# Interface mutations in a minibinder against a VOC domain-containing protein

A tyrosine on a β-strand marks the site addressed on the target, a VOC domain-containing protein. Around it lie an acidic stretch, a loop bearing a proline and another tyrosine, and a nonpolar segment near the C-terminus. All structures and binding effects described here are computed predictions, plausible but unmeasured.

Target sequence: MREYANQGKPVSEFKHVAPVFRVSDLDRSLSYYQSQLGFEVSFNHEGRYASVVRDGCHIHLKRASPPDRNQAAFEDEEHLDAYFEVHDAQDLASRLATAGATFSVPLRSQPYGKEFYVKDPDGYILGFVQSAVAQNT

Starting binder sequence: GSSKLDIDVDGLTTNLEIAYILRYVLRRVKRLKRLAKNAESKKDKKKYKKDLKDFKKAAKKFYKALMKKYKNNKSLQKVFKEFYKSVMK

Computed backbone of the complex, before any changes:
Amino acid sequence: MREYANQGKPVSEFKHVAPVFRVSDLDRSLSYYQSQLGFEVSFNHEGRYASVVRDGCHIHLKRASPPDRNQAAFEDEEHLDAYFEVHDAQDLASRLATAGATFSVPLRSQPYGKEFYVKDPDGYILGFVQSAVAQNT
Amino acid sequence: GSSKLDIDVDGLTTNLEIAYILRYVLRRVKRLKRLAKNAESKKDKKKYKKDLKDFKKAAKKFYKALMKKYKNNKSLQKVFKEFYKSVMK
């Protein structure tokens, strides 16, 4: 039975990835990721380390001093700390704006798709793109 | 190499990877234009303009490779053409 269901399926060596963000105030970050970005908390270990997830996309949040970085320079160069492909960027941007998310780049059209960027309380920048290359036929 | 696009187009297997790479190239063009515009010396301005020209040449080769790999995909062909138009702007 299993042989035919898996015929031609490559054996993967990697199963999952979870980037880890160092955040100065874990409760604040968890509140923001849940209420403004629509993530769920999958675990929270003693207010020191937590996991948020949405649609199988994980980010871990570690209570620690964030890395030093020039936030203005990062926003000016449009740096991204994470990049999400989404089905409907306009609908998602509208819902996140209504929920009170802070945008560093408002919804815009680009040759590669519709996109917007939000930032979290520590200045991490999350990009969201509805890929133009996912165009139907 | 900062003027080189050493990207294996055969390894681009997801829409997110394609979108990211097109974004990367367009952001590099935008950054070089800004560096040239804001350069405080004639020497630096000339350097950034040369870097931009060299990068656009590399982006053209990358564009041609994309168009060849995806020659049978009309939707992607349109995306890549709009991408290249933006690069050359």
């Amino acid at each position: 039975m299993r042989e035919y269901a898996n015929q031609g399926k490559p054996v993967s060596e990697f199963k999952h990835v979870a980037p880890v963000f160092r955040v100065s105030d874990l409760d604040r970050s968890l509140s923001y990721y849940q209420s403004q970005l629509g993530f769920e908390v999958s675990f929270n270990h003693e207010g020191r380390y937590a996991s948020v997830v949405r649609d199988g996309c994980h980010i871990h949040l570690k209570r620690a001093s964030p890395p030093d970085r020039n936030q203005a320079a990062f926003e000016d160069e449009e740096h991204l700390d994470a990049y999400f492909e989404v089905h409907d960027a306009q609908d998602l941007a509208s819902r996140l704006a209504t929920a009170g998310a802070t945008f560093s780049v408002p919804l815009r059209s680009q040759p590669y798709g519709k996109e917007f960027y939000v930032k979290d309380p520590d200045g991490y920048i999350l990009g969201f793109v509805q890929s133009a290359v996912a165009q139907n036929t | 190499g900062s003027s080189k696009l050493d990207i294996d187009v055969d390894g681009l297997t997801t829409n997110l990877e394609i979108a990211y790479i097109l974004r990367y190239v367009l952001r590099r063009v935008k950054r070089l234009k800004r560096l040239a515009k804001n350069a405080e010396s004639k020497k630096d301005k000339k350097k950034y303009k040369k870097d931009l020209k060299d990068f656009k040449k590399a982006a053209k080769k990358f564009y041609k490779a994309l168009m060849k790999k995806y020659k049978n995909n009309k939707s992607l062909q349109k995306v890549f053409k709009e991408f290249y138009k933006s690069v050359m702007k």

The 89-residue binder engages the site mainly through helix 1, which reaches from target V133, past Y83 and Y112, to the acidic D76, E77 and E78. Helix 3 adds contacts around target A132 and V133. All mutations are in the binder, and each design is made from the running best, initially the starting sequence.

1. L22->F/R27->P/R34->F alters helix 1, where L22 rests on target Y112, R27 hydrogen-bonds to the backbone of target E77, and R34 forms a salt bridge with target D76. With these mutations in place, the binder is predicted to underperform the running best by a wide margin. No reliable binding mode emerges. A mid-helix proline probably disrupts the backbone, although its effect is not isolated.

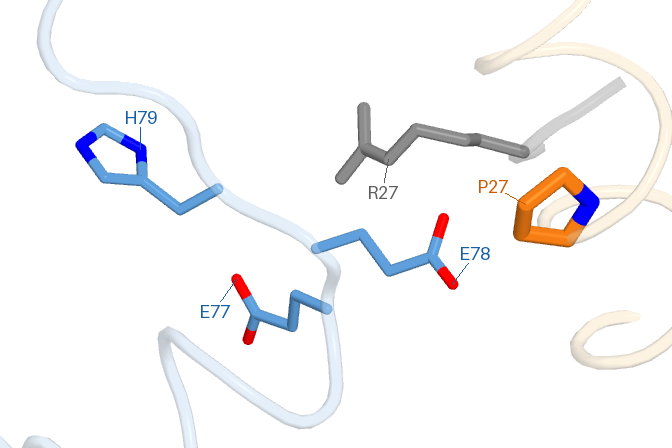
Binder R27->P is shown near target E77, E78 and H79, with the old side chain gray, the new one orange and target residues blue. Dashes in these pictures mark polar contacts in a single prediction; only those that persist from model to model count as bonds in the text.

2. L16->V/R23->V/L76->V replaces leucines touching target Y83 and E85 (L16) and V133 (L76), along with an arginine that lies against target L80, Y83 and Y112 and hydrogen-bonds to Y117 and the E78 backbone. The combination seems to diminish predicted affinity sharply. The binder's placement becomes uncertain, plausibly because valine is short, suits helices poorly and cannot make arginine's side-chain hydrogen bonds.

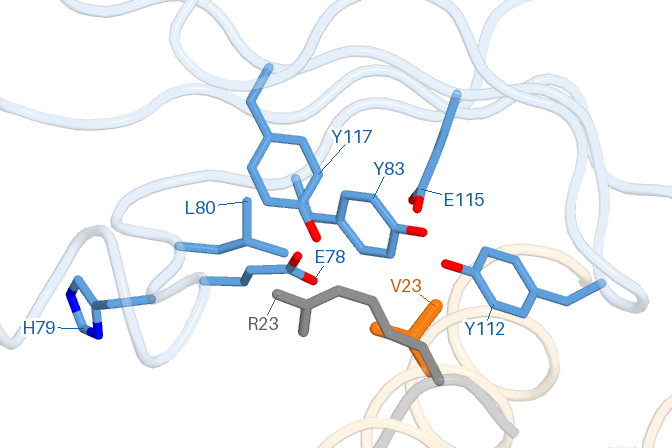
Binder R23->V is shown with target E78, L80, Y83, Y112 and Y117.

3. A19->M lengthens a helix 1 residue that only grazes target Y83, Y112 and S131. The mutation is predicted to be roughly neutral for binding and is not kept. Methionine settles against target Y112 and S131, so there appears to be room here but little reward for filling it.

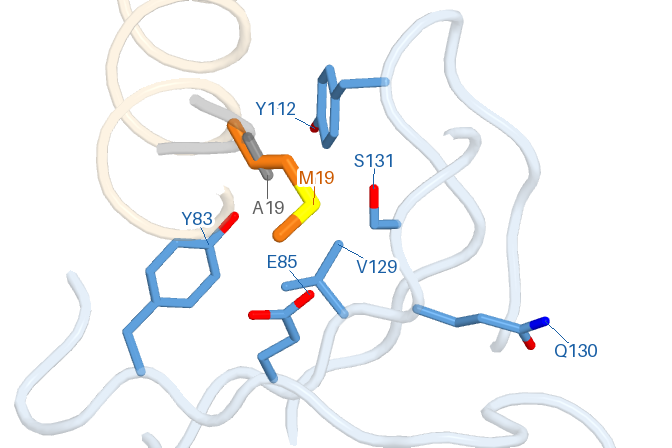
Binder A19->M is shown with target Y83, Y112 and S131.

4. G11->L/L16->F/S86->E changes a loop glycine with no lasting contact, the leucine on target Y83 and E85, and a helix 3 serine skimming target P111. So mutated, the binder roughly matches the running best in the prediction and does not replace it. F16 extends to target F84 and V129 but lacks the backbone hydrogen bond to E85, while E86 meets target P111. Gains and losses may cancel.

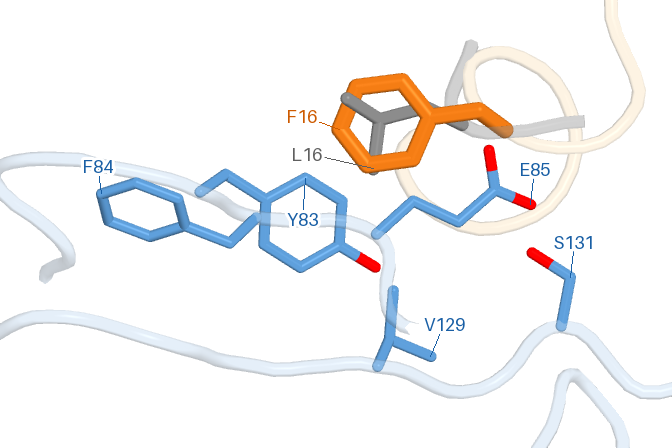
Binder L16->F is shown with target Y83, F84, E85 and V129.

5. N15->D/I18->M/R34->K affects both ends of the helix 1 interface: N15 touches target V133 and A134, I18 touches target V133, and R34 pairs with target D76. The set seems to leave computed affinity intact and is not retained. M18 and K34 preserve the earlier contacts. D15 gains a hydrogen bond to the backbone of target Q135, perhaps offset by repulsion from nearby target E85.

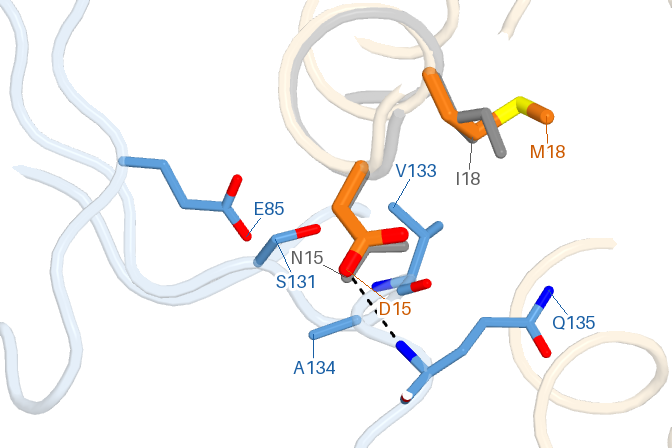
Binder N15->D/I18->M is shown with target E85, V133, A134 and Q135.

6. L16->V/Y20->A/L22->V shortens helix 1 side chains that cover target Y83 and E85 (L16), Y83 (Y20) and Y112 (L22). The combination is predicted to be unfavorable for binding. It yields no well-defined complex. Thinning the cover over both target tyrosines at once may be responsible, but no single mutation can be blamed.

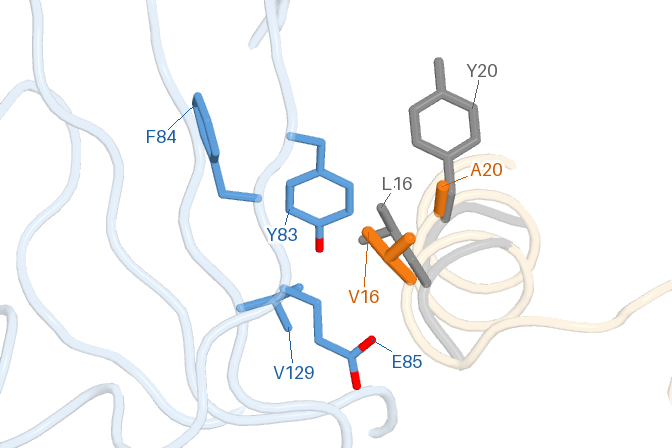
Binder L16->V/Y20->A is shown with target Y83, F84, E85 and V129.

7. Y20->H/K30->R/R31->Y replaces the tyrosine on target Y83, a lysine that pairs with target E78 close to R108, and an arginine brushing target E77. With these in place, the binder is expected to underperform the running best. Its position is too uncertain for contacts to explain why.

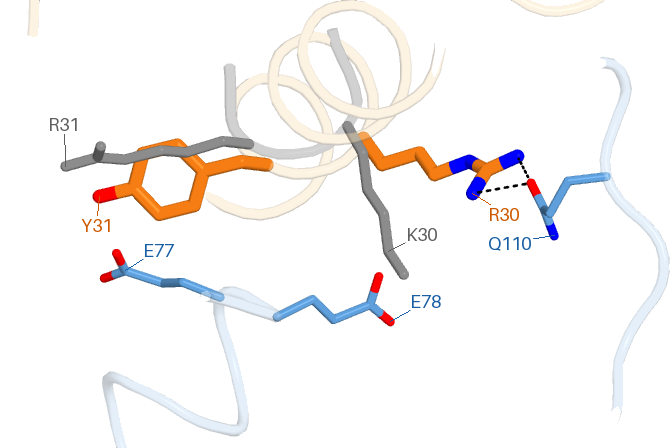
Binder K30->R/R31->Y is shown with target E77, E78 and Q110.

8. N15->P/L16->F/S75->Q changes the asparagine on target V133 and A134, the leucine on target Y83 and E85, and a helix 3 serine just reaching target N136. The set seems to enhance predicted affinity, and this design becomes the running best. P15 lies against target V133 and Q135, F16 spans target Y83, F84, E85 and V129, and Q75 reaches target V133. Proline often suits the start of a helix, and an aromatic ring covers more of the sheet. Either may contribute, although F16 brought no net gain alongside other mutations in design 4.

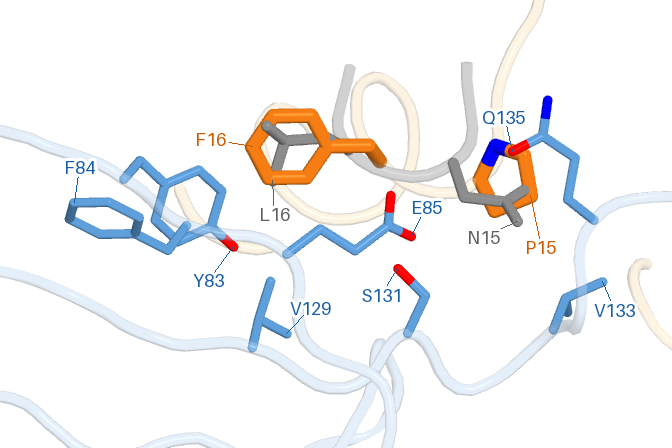
Binder N15->P/L16->F is shown with target Y83, F84, E85, V129, V133 and Q135.

9. L76->A trims a helix 3 residue that contacts target V133. The mutation is computed to be favorable for binding and is carried forward. Alanine still touches that valine, now joined by binder I18. Binder F16 gains a backbone hydrogen bond to target E85, and Q75 bonds to the backbone of target A134, while A19 leaves target Y112. The smaller side chain probably lets both helices seat more closely.

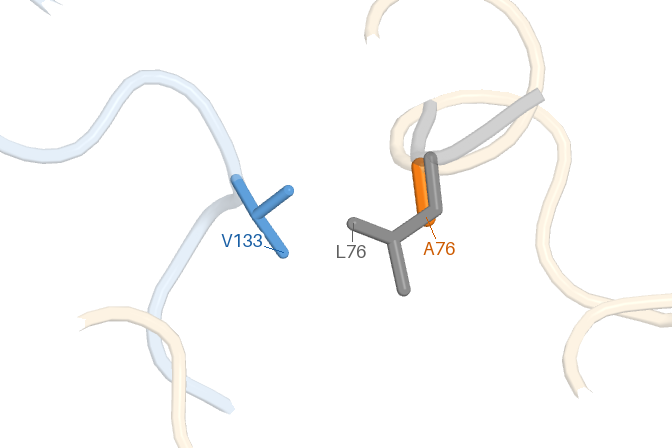
Binder L76->A is shown with target V133.

10. R23->H replaces the arginine that lies against target L80, Y83 and Y112 and bonds to Y117 and the E78 backbone. With histidine in place, the binder is predicted to fall far short of the running best. H23 keeps the contacts with target L80, Y112 and Y117 but loses Y83 and E78. Binder R27 takes over the bond to target E78, while F16 loses its bond to target E85. Histidine seems too short to span this pocket, and, being mostly uncharged, may suit the acidic surroundings less well.

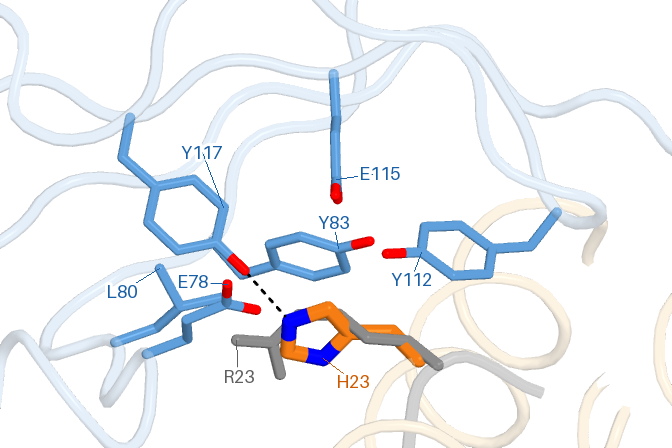
Binder R23->H is shown with target E78, L80, Y83, Y112 and Y117.

11. L22->P/E82->F/F83->V alters the leucine on target Y112 and two helix 3 residues at the fringe of target P111. Together they seem to diminish modelled affinity greatly. No dependable arrangement is found. As in design 1, a proline inside helix 1 is a likely but unproven cause.

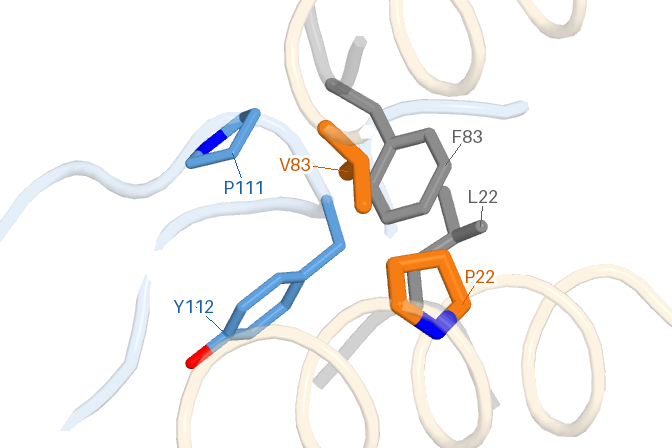
Binder L22->P/F83->V is shown with target P111 and Y112.

12. F16->L/I18->W/L26->G changes the ring on the target's sheet, the isoleucine on target V133, and the leucine covering target P111 and Y112. The set is predicted to be strongly unfavorable for binding. The complex is poorly defined. Leucine and glycine both remove nonpolar surface, glycine may also loosen the helix, and tryptophan may crowd target V133.

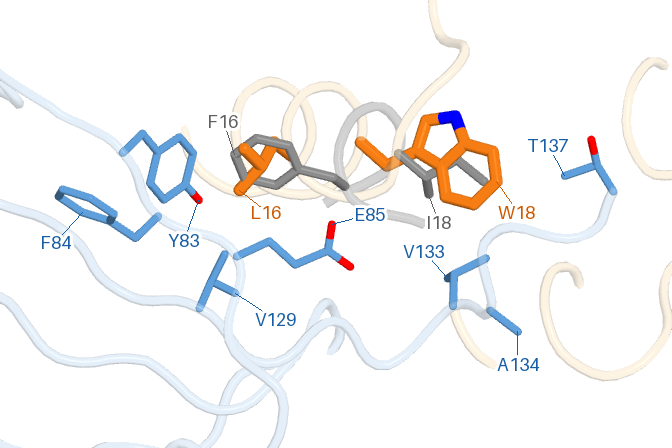
Binder F16->L/I18->W is shown with target Y83, F84, E85, V129 and V133.

13. R23->Y/F80->Y/F83->L replaces the arginine among the target's tyrosines and two helix 3 phenylalanines, F80 on target V133 and F83 grazing target P111. With these in place, the binder is expected to underperform the running best severely. It cannot be placed with confidence. Given design 10, losing the arginine could be explanation enough, although the helix 3 mutations may add to the cost.

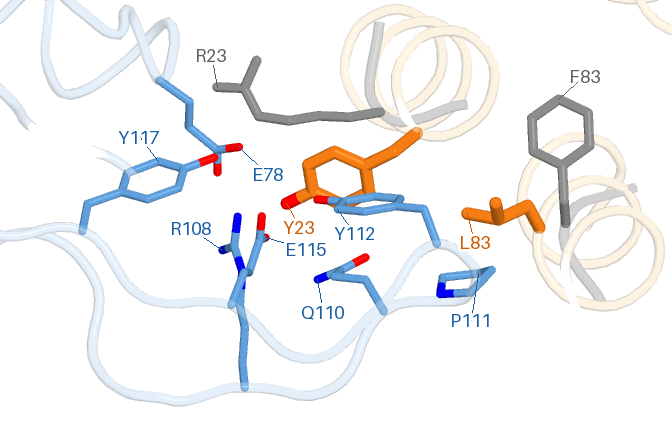
Binder R23->Y/F83->L is overlaid on the earlier design's pose, with target E78, P111, Y112 and Y117.

14. P15->S/R34->Y/V79->M changes a proline that touches target V133 and Q135 and makes a backbone hydrogen bond to S131, the arginine paired with target D76, and a valine on target A132 and V133. The set seems to diminish computed affinity markedly. S15 bonds to target E85 instead, Y34 finds no steady partner, and M79 extends to target Y112. Binder F16, I18 and Q75 lose the interactions gained in design 9, suggesting that poorer seating compounds the loss of the salt bridge.

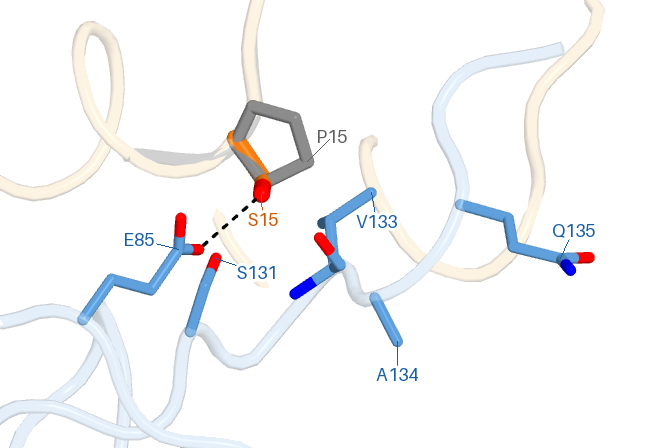
Binder P15->S is shown with target E85, S131, V133 and Q135.

15. F16->L alone restores the starting residue where the ring covers target Y83, F84, E85 and V129. The reversion is predicted to be unfavorable for binding. Leucine reaches only target Y83 and E85 and lacks the backbone hydrogen bond. Binder Q75 also loses target V133 and A134, and K30 loses its salt bridge to target E78. This isolates a benefit of phenylalanine in the present background, probably from its broader coverage of the sheet.

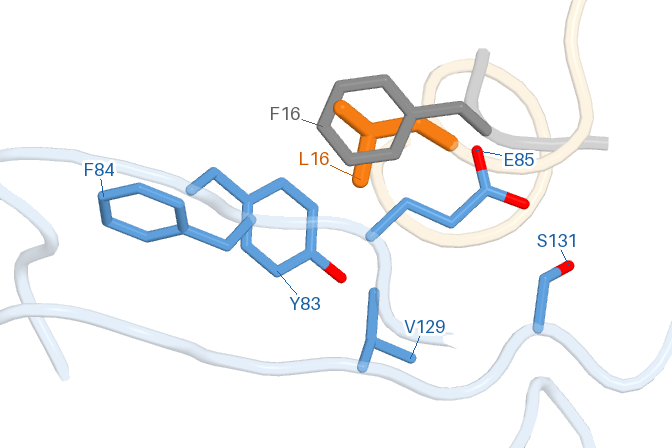
Binder F16->L is shown with target Y83, F84, E85 and V129.

16. E17->Q/Y20->A/S86->V changes a helix 1 glutamate without a steady contact, the tyrosine on target Y83, and the serine skimming target P111. With these in place, the binder is predicted to outperform the running best and succeeds it. Q17 remains unengaged, A20 still touches target Y83, V86 rests on target P111, and binder A19 gains target S131. Added nonpolar contact, alanine's helix preference and less negative charge near an acidic site could each help. Y20->A, also present in design 6, thus appears tolerable in this setting.

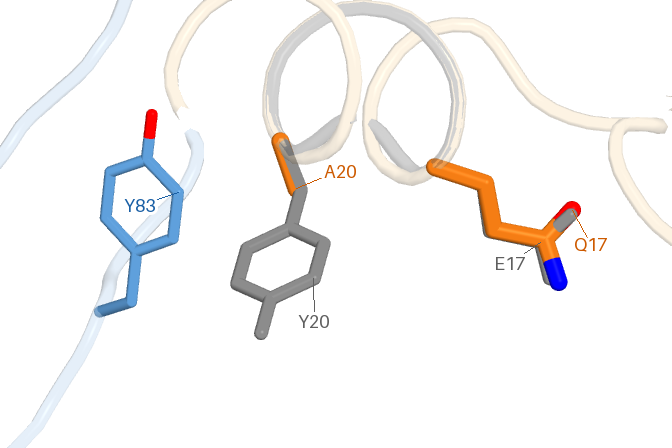
Binder E17->Q/Y20->A is shown with target Y83.

17. S3->G/I21->A/F83->W alters a loop residue and a helix 1 residue, neither in sustained contact with the target, and the phenylalanine at the edge of target P111. The set seems to enhance modelled affinity and is carried forward. G3 and A21 stay off the interface, W83 lies against target P111, and the salt bridge from binder K30 to target E78 lapses. Tryptophan's broad ring pairs well with proline, a reasonable explanation, although indirect effects of the other mutations cannot be excluded.

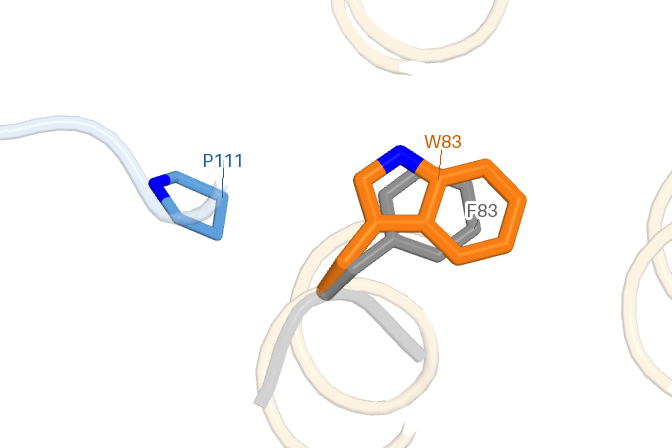
Binder F83->W is shown with target P111.

18. P15->N/F16->L/V86->E replaces the proline beside target S131, V133 and Q135, the ring on the target's sheet, and the valine on target P111. The combination is computed to be highly unfavorable for binding. N15 touches only target A134, and L16 keeps the backbone bond to target E85 but misses F84 and V129. E86 still meets target P111, while binder L26 loses target Y112. The drop exceeds that in design 15, hinting that position 15 or 86 also matters, although the backgrounds differ.

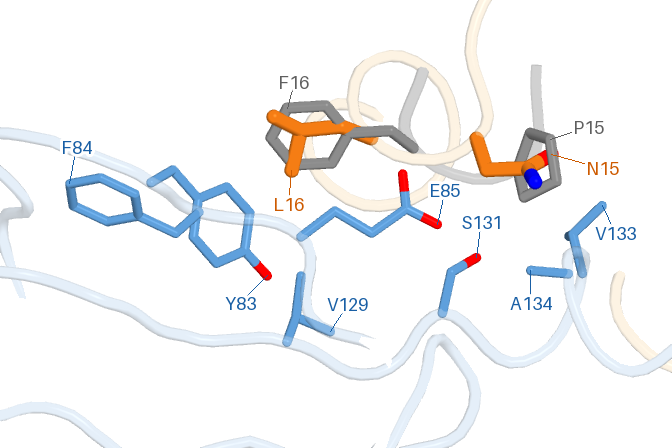
Binder P15->N/F16->L is shown with target Y83, E85, V129, S131, V133 and A134.

Design 17 is the best overall and is predicted to bind far better than the starting binder. It accumulates the mutations of designs 8, 9, 16 and 17: S3->G/N15->P/L16->F/E17->Q/Y20->A/I21->A/S75->Q/L76->A/F83->W/S86->V.

Final binder sequence: GSGKLDIDVDGLTTPFQIAAALRYVLRRVKRLKRLAKNAESKKDKKKYKKDLKDFKKAAKKFYKALMKKYKNNKQAQKVFKEWYKVVMK

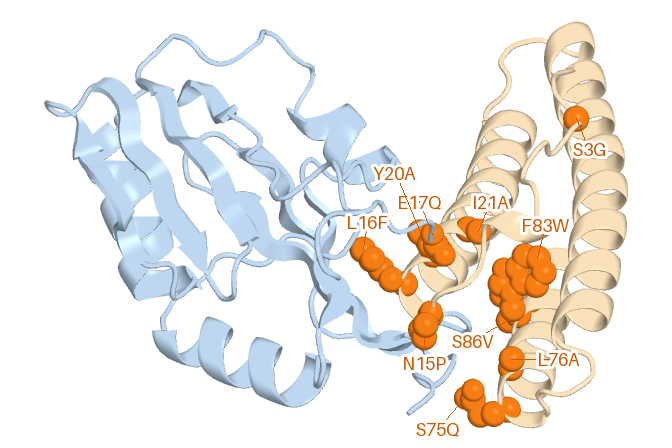
The final complex is shown with the target pale blue, the binder pale orange and side chains that differ from the start as orange spheres.

Against this target, the predictions favor an unbroken helix 1 with phenylalanine at position 16, spread over target Y83, F84, E85 and V129, and arginine at 23, reaching past the target's tyrosines to the E78 backbone. On helix 3 they favor a small residue at 76, facing target V133. Single mutations support each of these choices.

Grouped mutations suggest further preferences: proline at binder position 15 and glutamine at 75 along the target's C-terminal segment, and tryptophan at 83 and valine at 86 against target P111. Nonpolar binder residues I18, L22, L26 and V79 complete the cover of the target's loops, while R27 and R34 engage its acidic stretch. Lysine appears acceptable at 34, and alanine suffices at 19 and 20. The predictions argue against replacing R23 or shrinking F16 and, less directly, against proline or glycine in the middle of helix 1 or shortening several of its contact residues at once.